# Mutating a minibinder against a phage minor tail protein

Our target was the minor tail protein of an unclassified Laroyevirus.

Target sequence: MSHDANPVRAAYVKQYAVEGAEVHYLHPHGKVRGVITRTTDASVWVKLELPGGQAPTFRFTQRETGEYVMSGKGKYGPTLNFTADPKYYGTL

Starting binder: LKRRLRALKKKLHNYYNFADKNRKNFGSKKQIKRAIRIFTKLLNFIKSQQKKAPKSDDDVQFLYDEVQLVILFIIGLLKEILAAQ

A model of the two together, with the target as the first chain:
Amino acid sequence: MSHDANPVRAAYVKQYAVEGAEVHYLHPHGKVRGVITRTTDASVWVKLELPGGQAPTFRFTQRETGEYVMSGKGKYGPTLNFTADPKYYGTL
Amino acid sequence: LKRRLRALKKKLHNYYNFADKNRKNFGSKKQIKRAIRIFTKLLNFIKSQQKKAPKSDDDVQFLYDEVQLVILFIIGLLKEILAAQ
């Protein structure tokens, strides 16, 4: 996958970044399901279903390459996988 | 500060792995409840420190968020261990 800006890919991924969308986040301590509760042009807020009945919300921001990451910038960290788009995963 | 946050994240990561590996022999209900309380206090402290940090420093804000998420995973794991008692 290229790490350069990719506006076509970013637009493609953004179509799935809508309120109510189911996502999965592949954290080192576990794969967690989440639901998008709020969106802006560049970010989504995801209510993560953590063990123990915890449901915290964290901000994920879209990179120029299209992936949504917790930091919002940079090349690191797991990405959100959108359940509706199995082709477009945070395997990066 | 970033170095200290990375070190804290690593220690929290190690604690999670230890607790996960020792679920069946982790301790009494009282010990588990105490641990939940300790990590909840730590979580609140980290949230407070994040509010004081420069919001424009994405690297610092990112590290605070990552630390919080690991703490939340720990609390979640401890709650699961407690419920399984």
């Amino acid at each position: 996958m290229s790490h350069d800006a990719n506006p076509v890919r970013a637009a493609y991924v953004k179509q799935y970044a809508v309120e109510g969308a189911e996502v999965h986040y592949l954290h080192p301590h576990g794969k967690v399901r989440g639901v998008i509760t709020r969106t802006t042009d560049a970010s989504v807020w995801v209510k993560l279903e953590l063990p123990g009945g915890q449901a915290p919300t964290f901000r994920f921001t879209q990179r120029e390459t299209g992936e949504y990451v917790m930091s919002g910038k940079g090349k690191y960290g797991p990405t959100l996988n959108f359940t509706a788009d199995p082709k477009y995963y945070g395997t990066l | 500060l970033k170095r200290r946050l990375r070190a804290l994240k690593k220690k929290l990561h190690n604690y999670y792995n230890f607790a996960d590996k020792n679920r069946k022999n982790f301790g009494s209900k009282k010990q588990i409840k105490r641990a939940i309380r300790i990590f909840t206090k730590l979580l609140n402290f980290i949230k407070s420190q994040q509010k004081k940090a420069p919001k424009s420093d994405d690297d610092v804000q990112f590290l605070y968020d990552e630390v919080q998420l690991v703490i939340l995973f720990i609390i979640g794991l401890l709650k699961e261990i407690l419920a399984a008692q």

All the structures and binding effects here, however believable, were computed rather than measured.

## 1. L69T and I75K

We began with the starting binder as the template, meaning the best design so far. With L69T and I75K, predicted affinity fell sharply. On the binder's third helix, Leu69 had nestled among the target's Tyr25, His27, Leu50 and Phe58, while Ile75 met target Gln54. The mutant could not be placed reliably. Small, polar threonine probably filled that hydrophobic patch poorly, though the lysine may have contributed.

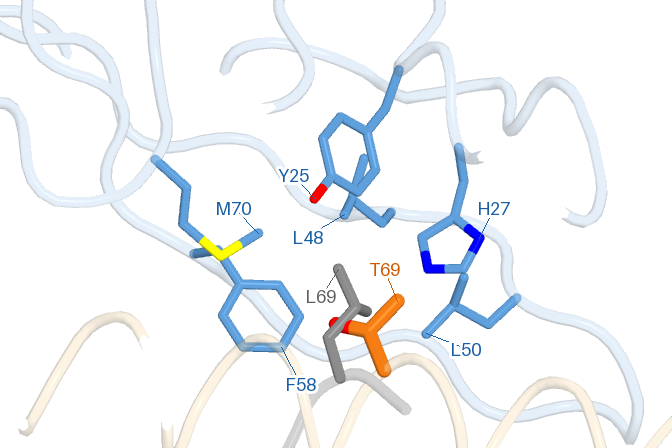
L69T near target Tyr25, His27, Leu50 and Phe58, with the old side chain gray, the new one orange and target residues blue. Each close-up shows one of several predicted models, with close polar atoms joined by dashes; the description keeps to bonds found in a majority of the models.

## 2. H13Y and F73D

The mutant carrying H13Y and F73D ranked far lower. His13, on the binder's first helix, had hydrogen-bonded to target His29, and Phe73 had lain against the target's His27, His29, Val32, Leu50 and Pro51. No convincing complex remained. Putting a charge on that largely nonpolar surface was the likelier cause.

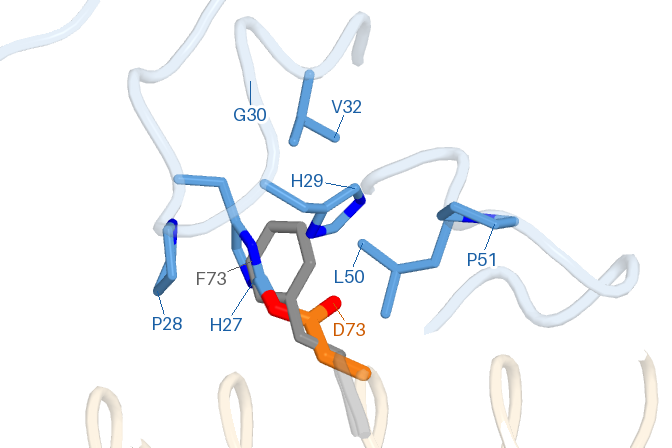
F73D beside target His27, His29, Val32, Leu50 and Pro51.

## 3. D58E and K79N

Together, D58E and K79N had a strongly negative predicted effect. Binder residue 58 only grazed the target around Lys73, before and after. Binder Lys79 had rested against target Gly52, whereas the shorter asparagine merely brushed target Gln54. Lost reach may have mattered, but these modest changes hardly explained so large a drop.

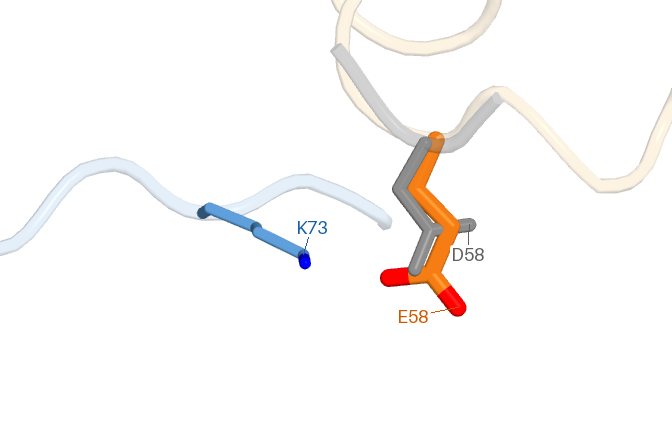
D58E next to target Lys73.

## 4. L1S, H13S, Q68E and I74V

Next came L1S, H13S, Q68E and I74V, and this mutant was predicted to bind better, becoming the template. In the binder, Ser13 kept the hydrogen bond to target His29 with less bulk, Glu68 still lay against target Phe58, and residues 1 and 74 made no lasting contact. Elsewhere, binder Asp59 gained contact with target Lys73. No single mutation could take the credit.

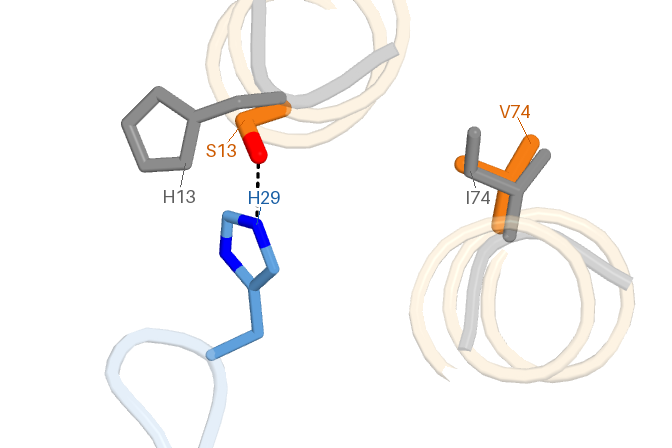
H13S and I74V, shown with target His29.

## 5. L72S and G76W

Combining L72S with G76W sent predicted affinity far below the new template's. Binder Leu72 had fitted against the target's Leu50, Gln54 and Pro56, with a backbone hydrogen bond to Gln54, while Gly76 skimmed the target loop around Gly52. The mutant had no dependable binding mode. Serine probably removed useful packing, and tryptophan may have crowded the loop.

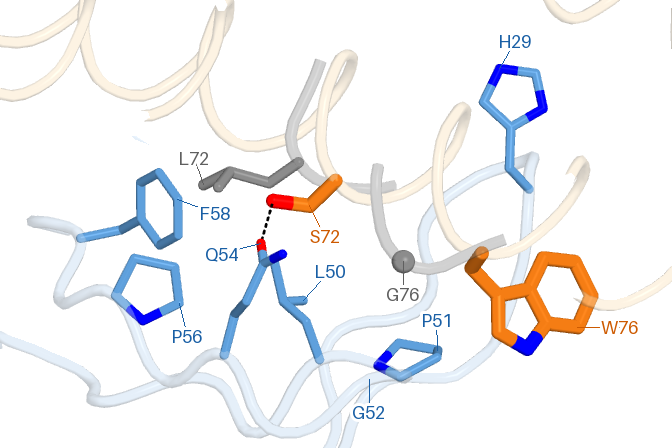
L72S and G76W among target Leu50, Pro51, Gly52, Gln54 and Pro56.

## 6. D65E and L72E

The D65E and L72E mutant underperformed badly in silico. Binder Asp65 had touched target Phe58 and Met70, but now the whole arrangement was uncertain. Lengthening that acid seemed the milder change, since glutamate at 72 brought a charge to where leucine had covered the target's nonpolar Leu50 and Pro56.

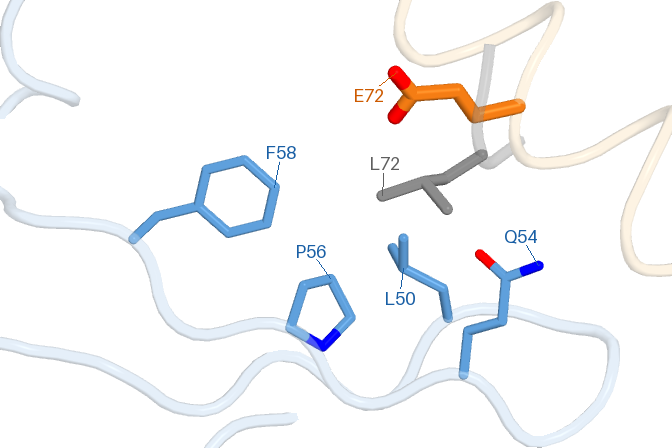
L72E facing target Leu50, Gln54, Pro56 and Phe58.

## 7. E66K, V70F, K79M and E80R

With E66K, V70F, K79M and E80R, the binder was predicted to bind much worse. Its Lys79 had leaned on target Gly52, while Glu66, Val70 and Glu80 had only skirted the target. No trustworthy complex emerged, so we could not separate the charge reversals from the added bulk or the lost lysine.

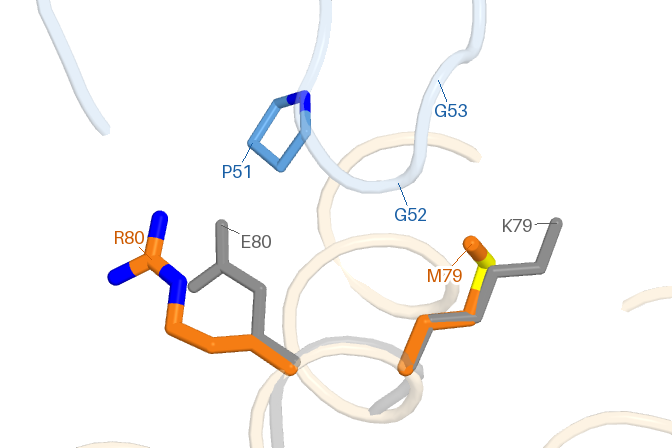
K79M and E80R near target Pro51, Gly52 and Gly53, with the mutant laid onto the template's pose.

## 8. Y16Q and E80L

Predicted affinity fell steeply with Y16Q and E80L. Binder Gln16 preserved tyrosine's hydrogen bond to the backbone of target His29, and Leu80 settled against target Pro51. Farther away, however, binder Asp59 lost its salt bridge to target Lys73, and binder Phe62 left target Ser71. Perhaps the binder had shifted, gaining at one end at the other's expense.

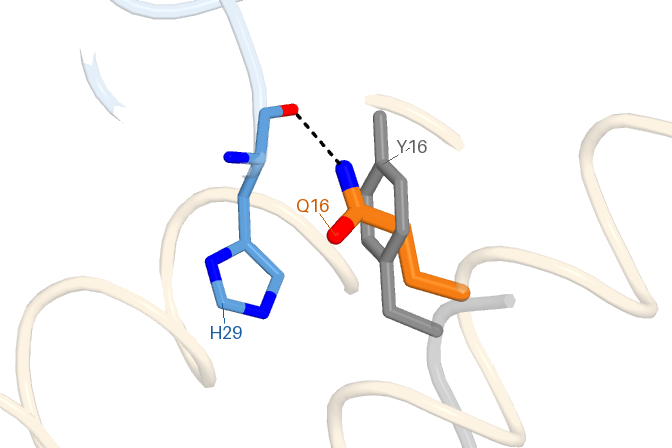
Y16Q alongside target His29.

## 9. Y16S and I75F

Pairing Y16S with I75F ranked far below the template. Binder Ser16 hydrogen-bonded to target His29 but lacked tyrosine's packing, and Phe75 met target Gln54 more faintly than isoleucine had. New hydrogen bonds appeared elsewhere, yet the binder's Ser13 and Asp59 lost their partners. Both replacements of Tyr16 suggested that its ring mattered, although neither was tested alone.

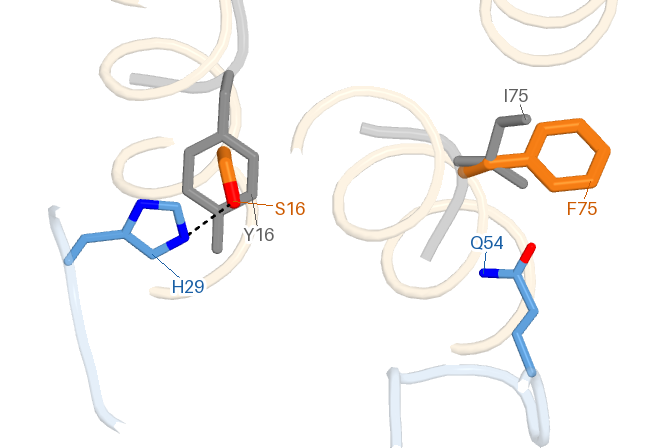
Y16S and I75F with target His29 and Gln54.

## 10. G76K

On its own, G76K had a large negative predicted effect. Binder Gly76 had sat lightly against the target's Pro51, Gly52 and Gln54, and with lysine there, no reliable complex formed. As with the earlier tryptophan, the likely explanation was space: glycine let the helix approach the loop closely.

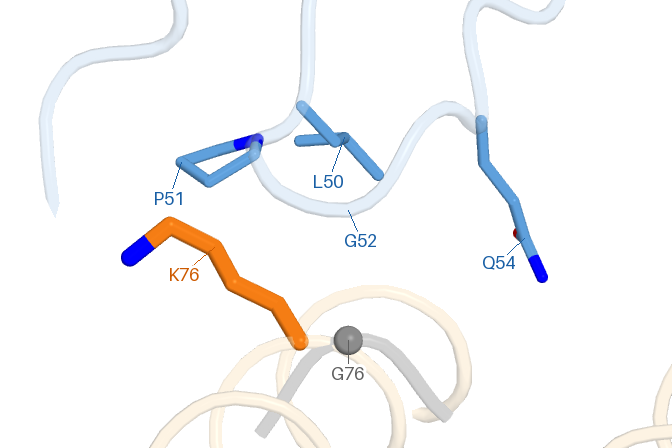
G76K beside target Leu50, Pro51, Gly52 and Gln54.

## 11. D65V and V70K

The mutant with D65V and V70K was predicted to bind far worse. Binder residue 65 kept target Met70 but lost Phe58, while residue 70 still only brushed target His27 and His29. The binder's Ser13 and Tyr16 both lost their hydrogen bonds to His29, so the nearby lysine may have unsettled that region.

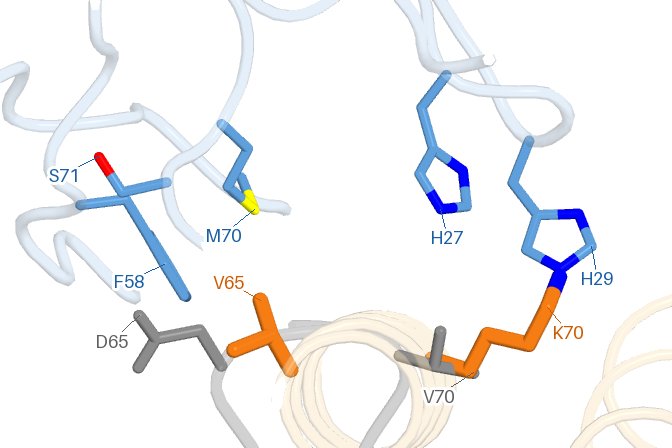
D65V and V70K with target His27, His29, Phe58 and Met70.

## 12. S13E, F62Y, L69F and K79R

S13E, F62Y, L69F and K79R together underperformed by a wide margin in silico. Binder Phe69 reached farther, adding target Leu48 and Met70, and Arg79 added target Gln54. But binder residues 13 and 16 lost their hydrogen bonds to target His29, and Tyr62 made only glancing contacts. The larger ring at 69 may have displaced its neighbors.

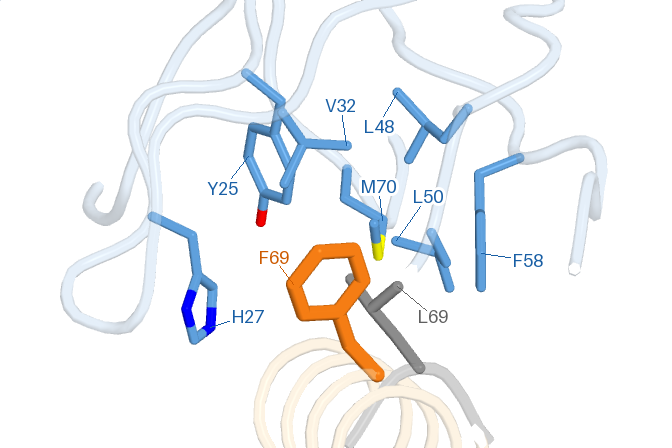
L69F amid target Tyr25, His27, Leu48, Leu50, Phe58 and Met70.

## 13. F73V

F73V alone made predicted affinity plunge. The binder's phenylalanine had spanned the target surface from His27 and His29 across to Leu50 and Pro51, and the valine mutant found no convincing placement. Being hydrophobic was evidently insufficient here; the position seemed to need the ring's size and shape.

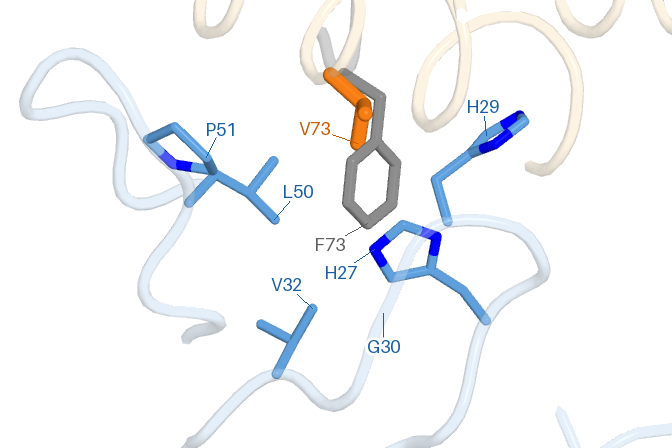
F73V opposite target His27, His29, Val32, Leu50 and Pro51.

## 14. F62Q

F62Q alone had a positive predicted effect and joined the template. Binder Phe62 had pressed against target Met70 and Ser71, which glutamine touched only lightly. Binder Asp65 gained a hydrogen bond to Ser71, although Asp59 lost its salt bridge to target Lys73. This target loop apparently suited a neutral, polar neighbor.

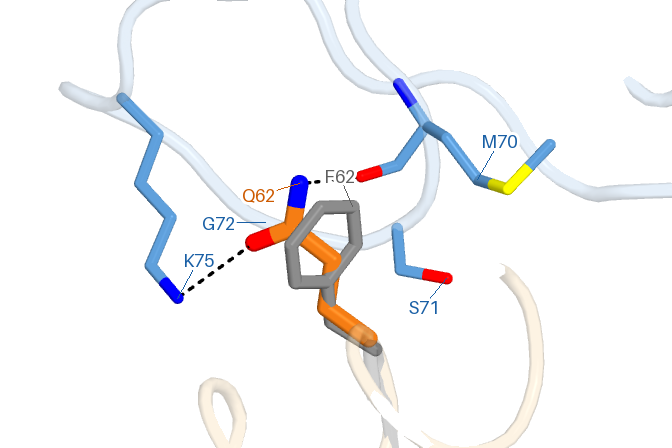
F62Q near target Met70, Ser71 and Gly72.

## 15. S13D, Q62D, V70I and I71L

Adding S13D, Q62D, V70I and I71L produced a much lower-ranking mutant. In the binder, Asp62 formed a salt bridge with target Arg59, Asp13 and Ile70 both engaged target His29, and Leu71 stayed clear of the interface. Meanwhile, binder Asp65 lost its hold on target Met70 and Ser71, which may have outweighed the new charge pair.

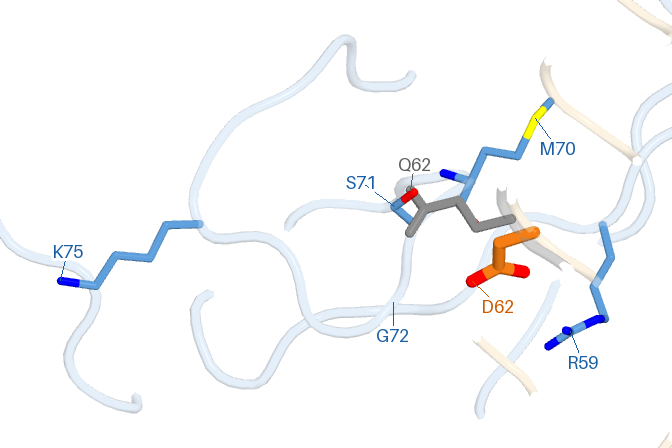
Q62D with target Arg59, Met70, Ser71 and Gly72.

## 16. Q62L and L69F

For Q62L with L69F, the predicted effect was strongly negative. Binder Leu62 made only faint contacts, and Phe69 gained target Leu48 and Met70 but gave up Leu50. The binder's Ser13 and Asp65 lost hydrogen bonds, and its Phe73 left target His27. Again phenylalanine looked too large for position 69, though it was never tested alone.

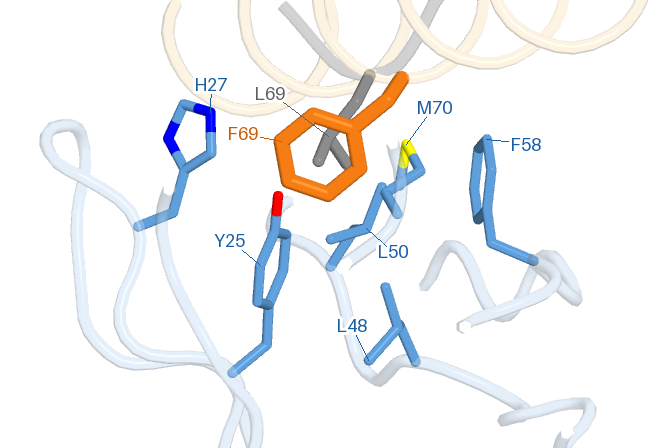
L69F surrounded by target Tyr25, His27, Leu48, Leu50, Phe58 and Met70.

## 17. L43S and E66K

The L43S and E66K mutant outperformed the template in silico and replaced it. Binder residue 43, on the second helix, had no steady target contact, while Lys66 lay against target Met70, which glutamate had scarcely reached. Binder Asp58 gained a salt bridge to target Arg59, and Gln62 hydrogen-bonded to the backbone of target Gly72, although Asp65 lost its bond to target Ser71.

Lysine's long hydrocarbon stem plausibly suited methionine, but L43S may also have helped. In hindsight, the seventh mutant, which shared E66K, probably suffered from its other mutations or its different template.

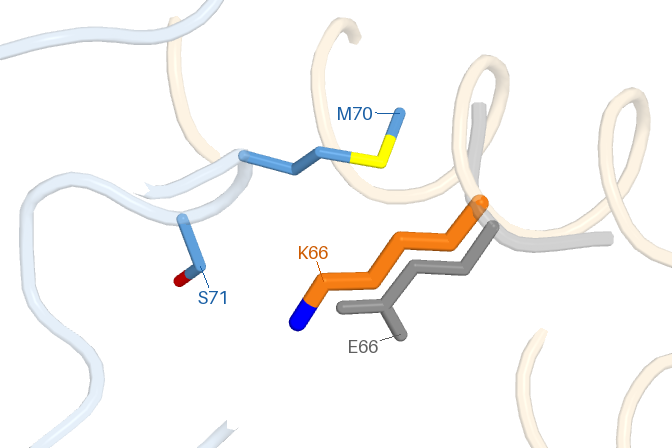
E66K next to target Met70 and Ser71.

## 18. D59E

With D59E, predicted affinity was essentially unchanged, and the template stayed. Binder Asp59 had touched target Lys73, whereas glutamate found no steady partner, suggesting that this contact was dispensable.

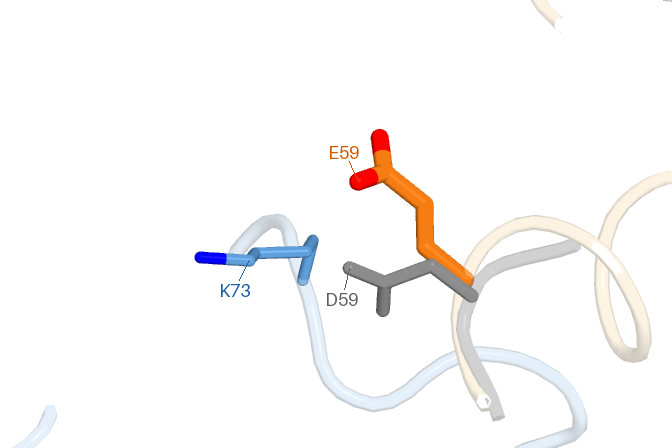
D59E shown with target Lys73.

## What the predictions favored

The best design was the seventeenth mutant, which ranked far higher than the start and carried L1S, H13S, L43S, F62Q, E66K, Q68E and I74V.

Final binder: SKRRLRALKKKLSNYYNFADKNRKNFGSKKQIKRAIRIFTKLSNFIKSQQKKAPKSDDDVQQLYDKVELVILFVIGLLKEILAAQ

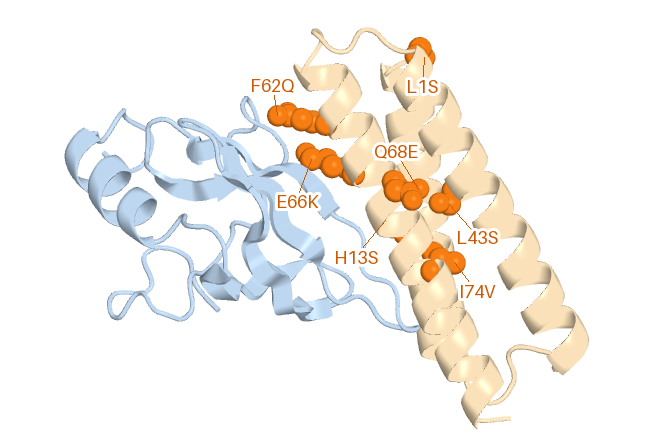
The final complex, with the target pale blue, the binder pale orange and side chains that differ from the start as orange spheres.

So what did this target want? The predictions favored a hydrophobic stripe along the binder's third helix: leucines at 69 and 72 and an aromatic ring at 73, all gathered around target Leu50. Beside these, binder Gly76 appeared to leave room for the target loop, which Ile75 and Lys79 flanked. From the first helix, Tyr16 supplied packing and a hydrogen bond to the backbone of target His29.

The gains came outside that core. Near target Met70, the favored binder offered neutral, polar Gln62 and long Lys66, with Asp65 and Glu68 against target Phe58, and Asp58 paired with target Arg59.

The predictions argued against shrinking or charging the core and against a large side chain at 76. Less certainly, they disfavored enlarging Leu69 or replacing Tyr16 or Asp65. Extra contacts often came with lost ones elsewhere, so the favored route was to preserve the core and adjust its edges.